Learning what a nanobody needs to hold FliW

The target is FliW, a flagellar assembly factor from Eubacteriales.

Target sequence: MVQVTTTRFGVLEAKEEDLIHFPLGMLAFEDLKEYLLLPVADNPVFYWLQAVQEPAVAFLLVDPFMVFPGYEVELNLLHNETLQADGPKQVVIYAVVTIPPSGVKDMTANLLGPVAVNLGAKKGLQLVLEGTRYTTRHSLFQPEKPQPAQAASRKEAGGCW

Starting nanobody, with residues numbered sequentially along the chain: QVQLVESGGGLVQAGGSLRLSCGASGTISNIIETGWYRQASGKQRELVASIIFSVDTDYADSVKGRFTISRDNAKNTVYLQMNSLKPEDTAVYYCKAATLRGSRRFDYWGQGTQVTVSS

Predicted complex (target, then binder):
Amino acid sequence: MVQVTTTRFGVLEAKEEDLIHFPLGMLAFEDLKEYLLLPVADNPVFYWLQAVQEPAVAFLLVDPFMVFPGYEVELNLLHNETLQADGPKQVVIYAVVTIPPSGVKDMTANLLGPVAVNLGAKKGLQLVLEGTRYTTRHSLFQPEKPQPAQAASRKEAGGCW
Amino acid sequence: QVQLVESGGGLVQAGGSLRLSCGASGTISNIIETGWYRQASGKQRELVASIIFSVDTDYADSVKGRFTISRDNAKNTVYLQMNSLKPEDTAVYYCKAATLRGSRRFDYWGQGTQVTVSS
């Protein structure tokens, strides 16, 4: 059992076999190589990727295929060797979510740099999808439409003020 | 349809405390944010406190250190503990649960509860 101190979750108890090794770390956090993948309560498409070595470092992840129709990721031979994967069925893809100061309504997913995880081998790798149209800032929300005016015709029979 | 129901509002003297509660009439899935907003007379609705992705808390600067948001996961109930209340905290307080299914957002709002802080 390993105790993992976190600012968000308190002290977690984890089995060593549940730790996920990132041989290259995450971009901008290359020195942090050991992670826990934690589900978000009440939301099955979001996860926290918690650094074992740094309590304050965690990445919010989303299942990008559930949010972005048509998202595609190809793994090359080097990716598969790093992940110890025999094929794509062993690898799960996540996208890193950024929440800007303006709040959750403007959060974005990094579809250019997805996170690949082989949960069986406990290996992770952040990719860069060169040569695609993906960016680091894809909005998770469609713009909301205004409420239709059809209900207003029943309400407005007596006058407008 | 699922409804959010606030309770715990009322009249209190400056310096006093109130605790707001927010429950749901049913199950809300795919939650990304729960929290409290307020609207004073003649002003825009503003964030007071939220819990994002189950664990991250966010507070308006005007309430930091005085208000505490919390959640009872077993009861699926969100609380706002309001201490050291000031007259400028007077507002209607609304509970919110924001959800995301696919790329479509849907927000649940309560009807609001009045909080009045006398000077």
């Amino acid at each position: 059992m390993v105790q993992v101190t976190t600012t968000r979750f308190g002290v977690l108890e984890a089995k060593e076999e549940d730790l996920i090794h990132f041989p290259l770390g995450m971009l901008a956090f290359e020195d942090l190589k050991e992670y826990l993948l934690l589900p978000v309560a009440d939301n099955p498409v979001f996860y926290w990727l918690q650094a074992v070595q740094e309590p304050a470092v965690a990445f919010l992840l989303v299942d990008p295929f559930m949010v972005f129709p048509g998202y595609e990721v190809e793994l090359n031979l080097l990716h598969n060797e790093t992940l110890q994967a025999d094929g794509p069925k062993q690898v799960v893809i996540y996208a890193v979510v950024t929440i800007p100061p303006s709040g959750v309504k403007d959060m974005t997913a990094n579809l250019l740099g997805p996170v690949a995880v082989n949960l069986g081998a406990k290996k992770g790798l952040q990719l860069v999808l060169e040569g695609t149209r993906y960016t680091t800032r894809h909005s998770l929300f469609q713009p909301e439409k205004p409420q239709p005016a059809q209900a207003a015709s029943r309400k407005e029979a007596g006058g407008c003020w | 349809q699922v409804q959010l129901v606030e309770s715990g509002g009322g009249l209190v003297q400056a310096g006093g405390s109130l605790r707001l509660s927010c429950g749901a009439s049913g199950t809300i899935s795919n939650i990304i944010e729960t929290g409290w907003y307020r609207q004073a007379s003649g002003k825009q609705r503003e964030l007071v406190a939220s819990i994002i992705f189950s664990v991250d808390t966010d507070y308006a600067d005007s309430v930091k250190g005085r208000f505490t948001i919390s959640r009872d996961n077993a009861k699926n109930t969100v609380y706002l503990q309001m201490n050291s209340l000031k007259p400028e905290d007077t507002a209607v307080y609304y509970c919110k649960a924001a959800t995301l299914r696919g790329s479509r957002r849907f927000d649940y709002w309560g009807q609001g509860t009045q909080v009045t802080v006398s000077s």

All structures here are modelled, and every gain or loss in binding is a computed estimate rather than a laboratory result.

Q: The first variant carries three mutations: isoleucine 32 to serine in the first binding loop (CDR1), and serine 103 to phenylalanine and arginine 105 to lysine in the third (CDR3). How does it compare with the starting design?

A: It is expected to hurt binding, so the starting design remains the parent. There, Ile32 rests on the target's Phe46, Val104 and Phe141, Ser103 pairs backbone to backbone with Gln142, and Arg105 covers Phe141 and forms a salt bridge with Glu144. The model finds no trustworthy placement for the three replacements. Small, polar serine is probably a poor match for the oily patch under residue 32, but the mutations came together and the blame can't be divided.

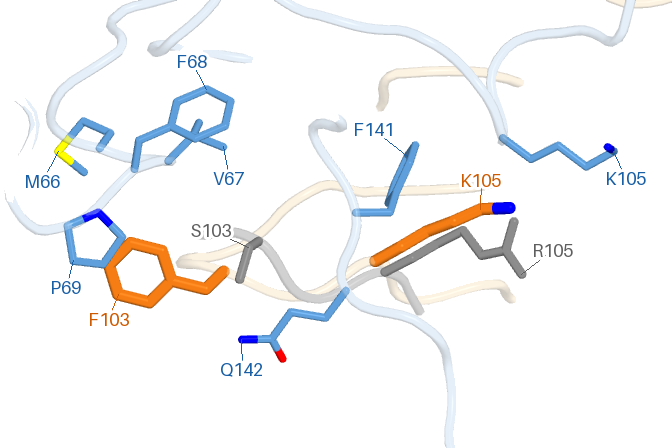
Close-up of serine 103 to phenylalanine and arginine 105 to lysine, laid onto the earlier design's pose, near the target's Lys105, Phe141 and Gln142; old side chains are gray, new ones orange and target residues blue. Dashes in these pictures mark polar contacts in a single prediction; the text counts only contacts that most of the models share.

Q: What does isoleucine 52 to tryptophan do, in the second binding loop (CDR2)?

A: This mutation alone is expected to hurt, and the parent stays. Ile52 sits against the target's Val104. With tryptophan the model gives no reliable position for the side chain, so the contacts can't explain the result. Its much larger size may be the difficulty.

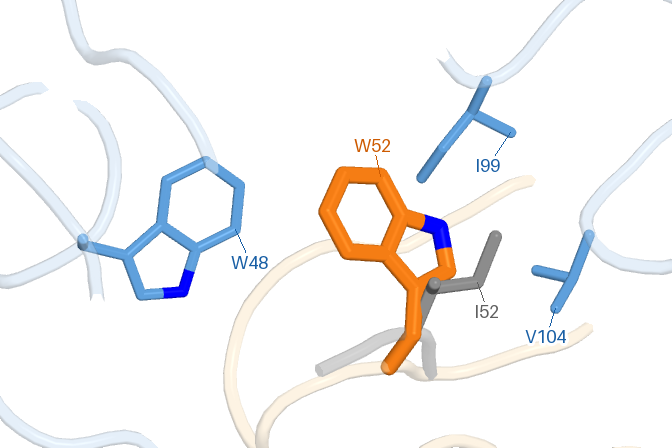
Close-up of isoleucine 52 to tryptophan, laid onto the earlier design's pose, near the target's Trp48, Ile99 and Val104.

Q: In CDR3, how does leucine 100 to methionine fare?

A: It is expected to help, and Met100 is carried forward in a new parent. Leucine already covers the target's Phe46, Leu140 and Phe141. Methionine keeps all three and adds Val67, perhaps because its longer, still oily side chain extends further over this greasy surface.

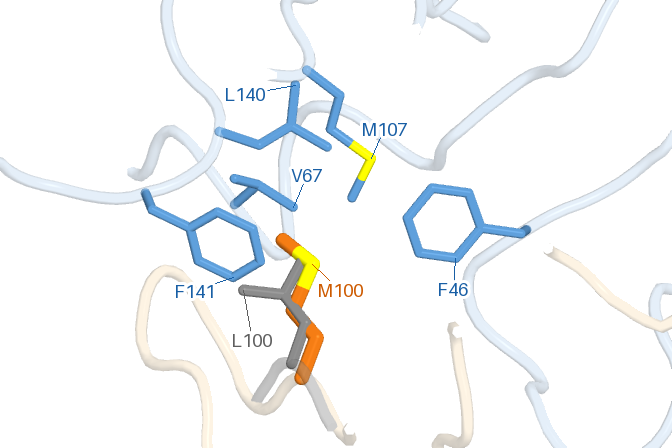
Close-up of leucine 100 to methionine, near the target's Phe46, Val67, Leu140 and Phe141.

Q: Serine 54, in CDR2, becomes isoleucine. What follows?

A: Predicted binding gets worse, and the parent is kept. The serine side chain hydrogen-bonds to the backbone of the target's Ala41, whereas isoleucine makes only marginal contact there. The whole pose shifts too: Glu33 leaves Val104, Phe53 leaves Trp48 and Val55 leaves Arg8. A likely reason is that isoleucine's side chain cannot hydrogen-bond at all.

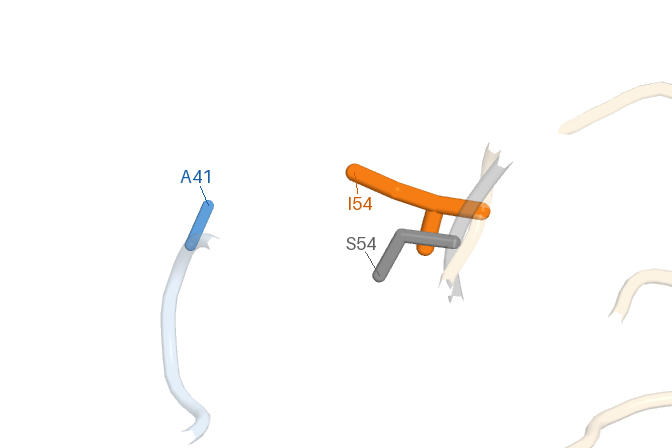
Close-up of serine 54 to isoleucine, with the old binder laid onto the new pose, near the target's Ala41.

Q: The next variant combines serine 29 to alanine in CDR1, aspartate 56 to threonine in CDR2 and serine 103 to glycine in CDR3. Where does it land?

A: Far below the parent, which is unchanged: the trio is expected to hurt badly. Asp56 had packed against the target's Arg8 and Trp48 and formed a salt bridge with Arg8, and Thr56 holds no lasting contact. Gly103 still pairs through its backbone with Gln142, and residue 29 is only marginally near Asp42 either way. Phe53 also loses Val40, and Ser54 its bond to Ala41. Losing the negative charge opposite Arg8 probably matters, though no mutation is isolated.

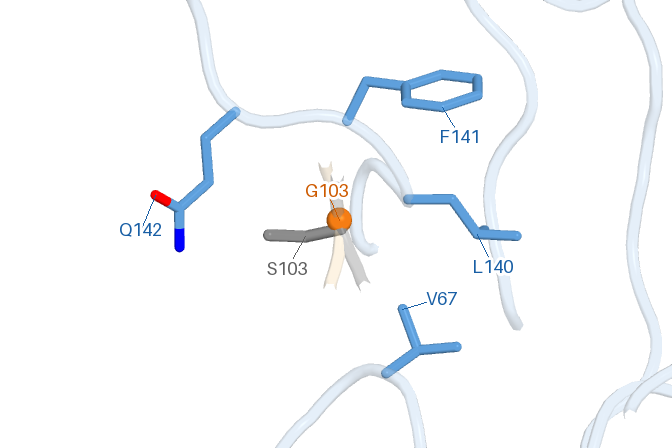
Close-up of serine 103 to glycine, near the target's Val67, Leu140, Phe141 and Gln142.

Q: What if serine 29 becomes threonine, phenylalanine 53 tyrosine and arginine 104 alanine, in CDR1, CDR2 and CDR3 respectively?

A: This set, too, is expected to hurt by a wide margin, and the parent stands. Phe53 is buried among the target's Val40, Phe46, Trp48, Leu60, Ile99 and Met107, while Ser29 and Arg104 touch little. None of the new side chains gets a dependable placement. Tyrosine's polar hydroxyl may be unwelcome in so oily a pocket, but the other two mutations can't be ruled out.

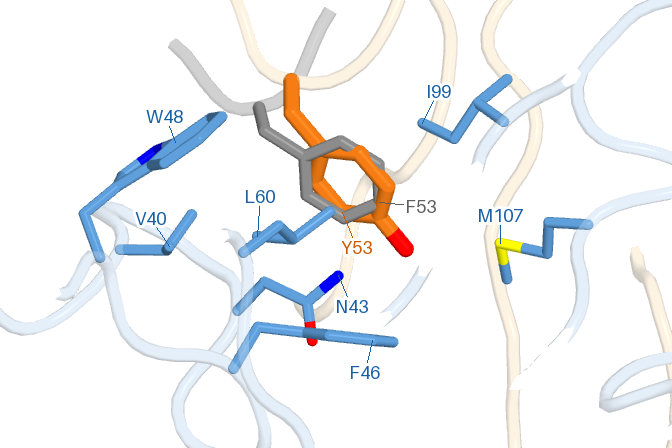
Close-up of phenylalanine 53 to tyrosine, near the target's Val40, Phe46, Trp48, Leu60, Ile99 and Met107.

Q: Serine 103, in CDR3, is changed to arginine on its own. Does the larger side chain matter?

A: Yes, it is expected to help, and Arg103 joins Met100 in the new parent. Serine had touched only the target's Gln142. Arginine lies along Val67, Phe68, Leu140, Phe141 and Gln142, its side chain hydrogen-bonds to the backbone of Ser139 and Leu140, and its backbone pairs with Gln142. Its length and polarity plausibly allow both kinds of contact.

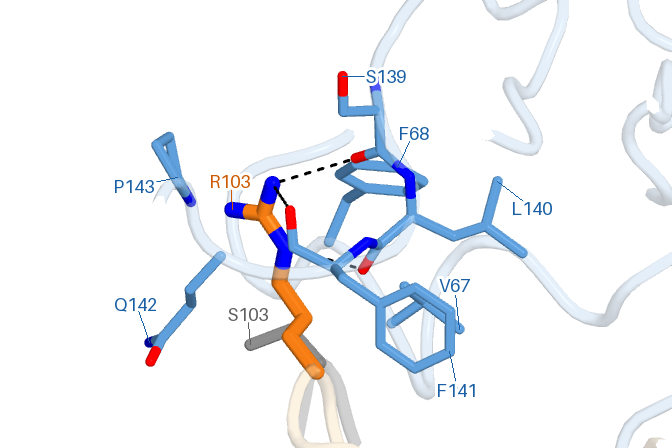
Close-up of serine 103 to arginine, near the target's Val67, Phe68, Ser139, Leu140, Phe141 and Gln142.

Q: And phenylalanine 106 to isoleucine, also in CDR3?

A: Binding is predicted to stay about the same, so the parent does not change. Neither side chain keeps a steady contact with the target, which fits a neutral result.

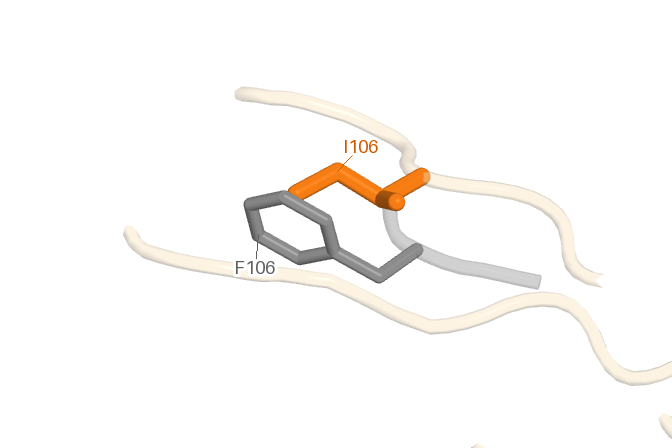
Close-up of phenylalanine 106 to isoleucine, with no target residue close enough to be drawn.

Q: Three more mutations arrive together: asparagine 30 to glutamine and isoleucine 31 to glycine in CDR1, and valine 55 to serine in CDR2. What is the verdict?

A: The variant is expected to hurt, leaving the parent in place. Gln30 keeps its backbone pairing with the target's Asp42. Gly31 loses its own pairing with Asp42 but keeps a backbone bond to Asn43. Ser55 stays on Arg8 and Phe9 yet gives up Trp48, which Asp56 also leaves, and Ser54 loses its bond to Ala41. Serine is smaller and more polar than valine, so it may suit Trp48 less well, but the shares are unknown.

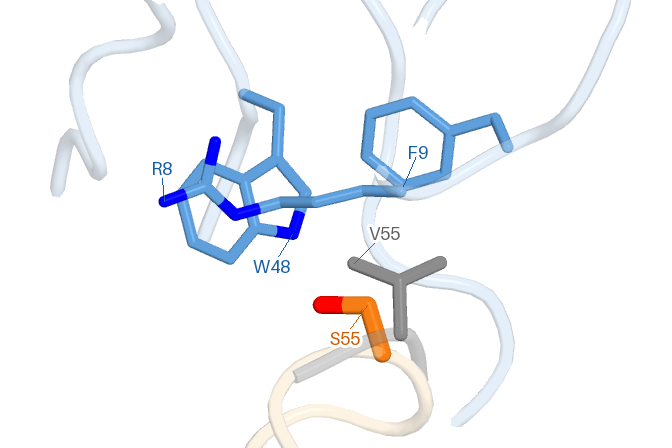
Close-up of valine 55 to serine, near the target's Arg8, Phe9 and Trp48.

Q: Now serine 29 becomes glutamine, valine 55 isoleucine and arginine 105 lysine. Is the balance different?

A: Little changes in the prediction, and the parent remains. Ile55 covers the same Arg8, Phe9 and Trp48 on the target, Lys105 still rests on Phe141, and Gln29 stays marginal to Asp42. The one loss is Phe53's backbone bond to Trp48. Like replaces like at 55 and 105, oily for oily and positive for positive, which probably explains the calm.

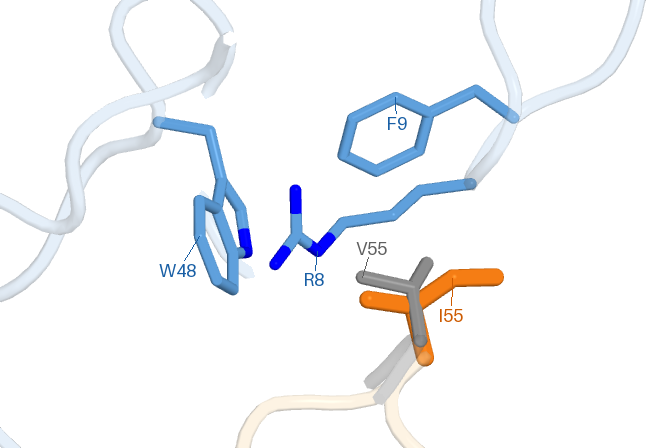
Close-up of valine 55 to isoleucine, near the target's Arg8, Phe9 and Trp48.

Q: Isoleucine 28, at the edge of CDR1, is replaced by glutamine. Does so peripheral a residue count?

A: It seems to: the mutation is expected to hurt, and the parent is retained. Ile28 was only marginally near the target's Asp42, and Gln28 has no steady contact. The visible losses lie elsewhere, in Asn30's backbone pairing with Asp42 and Asp56's packing on Arg8, while Asn73 gains Ala41. The contacts don't show how residue 28 causes this.

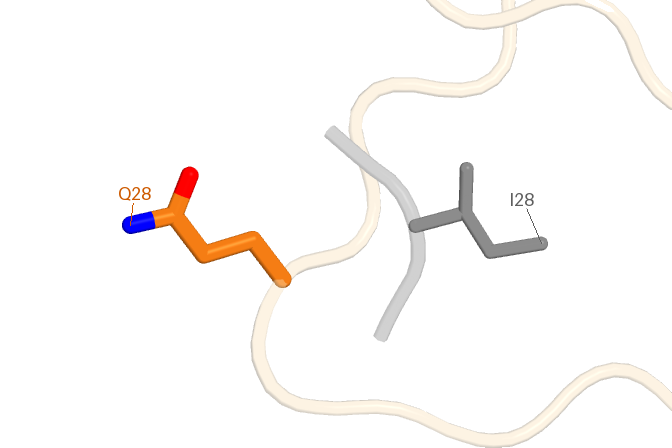
Close-up of isoleucine 28 to glutamine, with the old binder laid onto the new pose and no target residue close enough to be drawn.

Q: How does the parent respond to isoleucine 31 to threonine, phenylalanine 53 to leucine and aspartate 56 to threonine, all at once?

A: The trio is expected to hurt, and the parent is kept. Thr31 keeps its backbone pairing with the target's Asp42 but loses Asn43. Leu53 holds Val40, Phe46 and Leu60 while losing Trp48, Ile99 and Met107. Thr56 has no salt bridge and little contact with Arg8 or Trp48. Ser54 trades Ala41 for Asp42, the binder's Arg105 gains the target's Lys105, and Met100 loses Leu140. Smaller side chains at 53 and 56 may leave the surface less covered, though the mutations aren't separated.

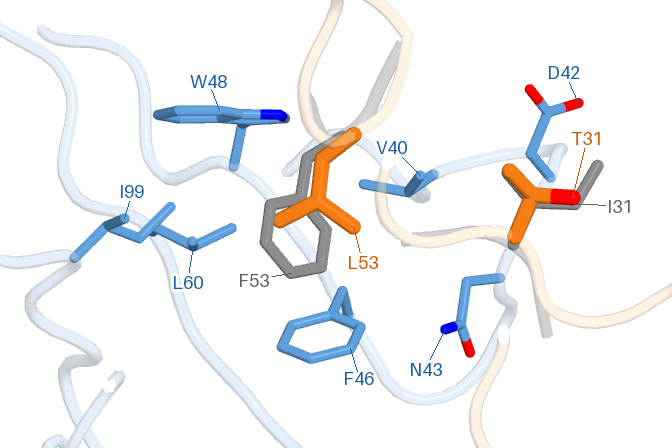
Close-up of phenylalanine 53 to leucine and isoleucine 31 to threonine, near the target's Val40, Asp42, Asn43, Phe46, Trp48 and Leu60.

Q: Next, phenylalanine 53 becomes methionine, arginine 103 returns to serine, and arginine 105 becomes tyrosine. What does the combination do?

A: It is expected to help, so all three mutations pass into the new parent beside Met100. Met53 keeps the target's Val40, Phe46, Trp48, Leu60 and Met107, losing Ile99 and a backbone bond to Trp48. Ser103 retains only the backbone pairing with Gln142. The binder's Tyr105 stays on Phe141 and adds the target's Lys105. Asn30 gains a backbone bond to Asn43, and Ser54 swaps Ala41 for Asp42, while Met100 loses Leu140. Aromatic tyrosine probably suits Phe141, but the gain belongs to the set.

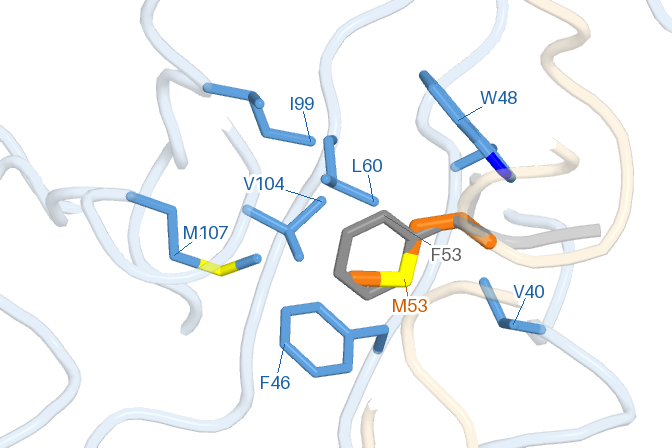
Close-up of phenylalanine 53 to methionine, near the target's Val40, Phe46, Trp48, Leu60, Ile99 and Met107.

Q: Isoleucine 52 to tryptophan appears again, now with phenylalanine 106 to isoleucine and aspartate 107 to glutamate in CDR3. How does this variant do?

A: It is expected to hurt, and the parent holds. Trp52 is placed this time, on the target's Val104 and also Ile99. Residues 106 and 107 have no steady contact before or after, and Met53 loses Val40. Trp52's bulk may disturb its neighbor, though the trio alone can't prove it.

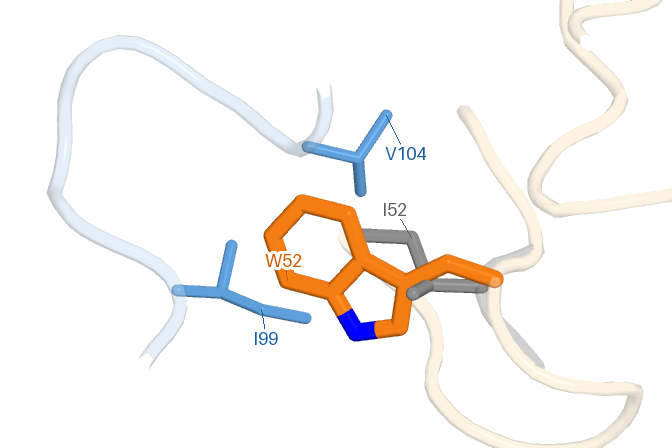
Close-up of isoleucine 52 to tryptophan, near the target's Ile99 and Val104.

Q: What happens when aspartate 56 becomes leucine?

A: No real change is expected, and the parent stays. The salt bridge with the target's Arg8 disappears, but Leu56 still packs on Arg8 and Trp48. The pose shifts, Ile32 gains Met107, and Ser54 loses its bond to Asp42's backbone. Leucine's oily fit against Trp48 may offset the lost charge pairing.

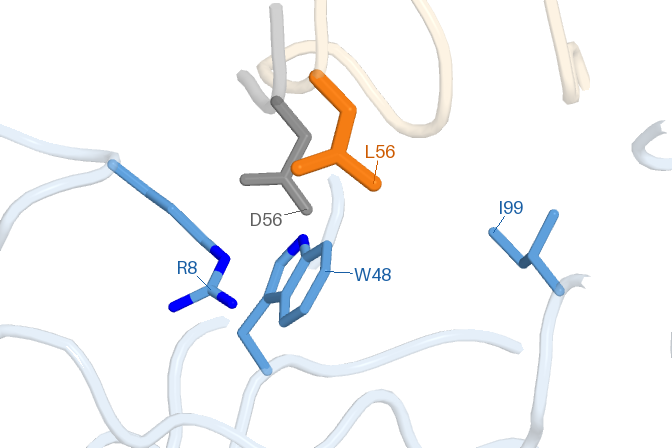
Close-up of aspartate 56 to leucine, near the target's Arg8, Trp48 and Ile99.

Q: Isoleucine 52 to tryptophan is now made alone in the current parent. What does it show?

A: By itself it is expected to hurt, so the parent is unchanged. Trp52 again gains the target's Ile99 beside Val104, but Ser54 loses its bond to Asp42's backbone and Met100 loses Val45. The extra contact apparently doesn't repay what the larger side chain upsets.

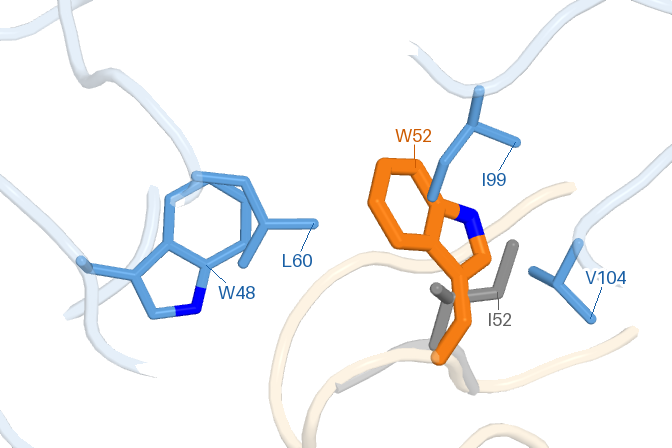
Close-up of isoleucine 52 to tryptophan, near the target's Trp48, Leu60, Ile99 and Val104.

The best design is therefore the parent with Met53, Met100 and Tyr105, and it is predicted to bind far better than the start.

Final nanobody sequence: QVQLVESGGGLVQAGGSLRLSCGASGTISNIIETGWYRQASGKQRELVASIIMSVDTDYADSVKGRFTISRDNAKNTVYLQMNSLKPEDTAVYYCKAATMRGSRYFDYWGQGTQVTVSS

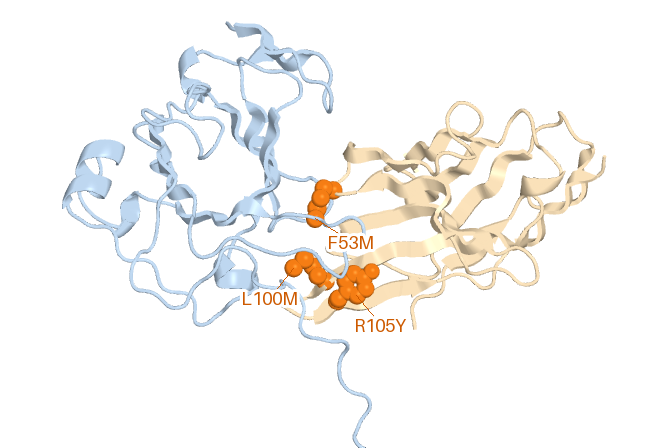
The whole final complex, with the target pale blue, the binder pale orange and the side chains that differ from the start as orange spheres.

What does FliW want from a binder? The predictions favor oily side chains over its greasy center: isoleucine at 32 and 52, methionine at 100, and methionine or phenylalanine at 53. Tryptophan at 52 is best avoided, since it is expected to hurt both times it is tried alone. Tyrosine and leucine at 53 appear only in losing sets, so the case against them is weaker.

Around that center, serine 54 should stay able to hydrogen-bond near Ala41 and Asp42. Position 55 takes valine or isoleucine, with serine doubtful. At 56, aspartate can pair with Arg8, yet leucine does equally well; threonine looks poor, but only in company. CDR1 contributes backbone bonds to Asp42 and Asn43, and isoleucine 28 is worth keeping even though it hardly meets the target.

In CDR3, tyrosine at 105 belongs to the best set, though its own share is unknown. Position 103 remains open: arginine helps alone in an earlier parent, serine sits in the final design, and arginine alongside Met53 and Tyr105 is untested.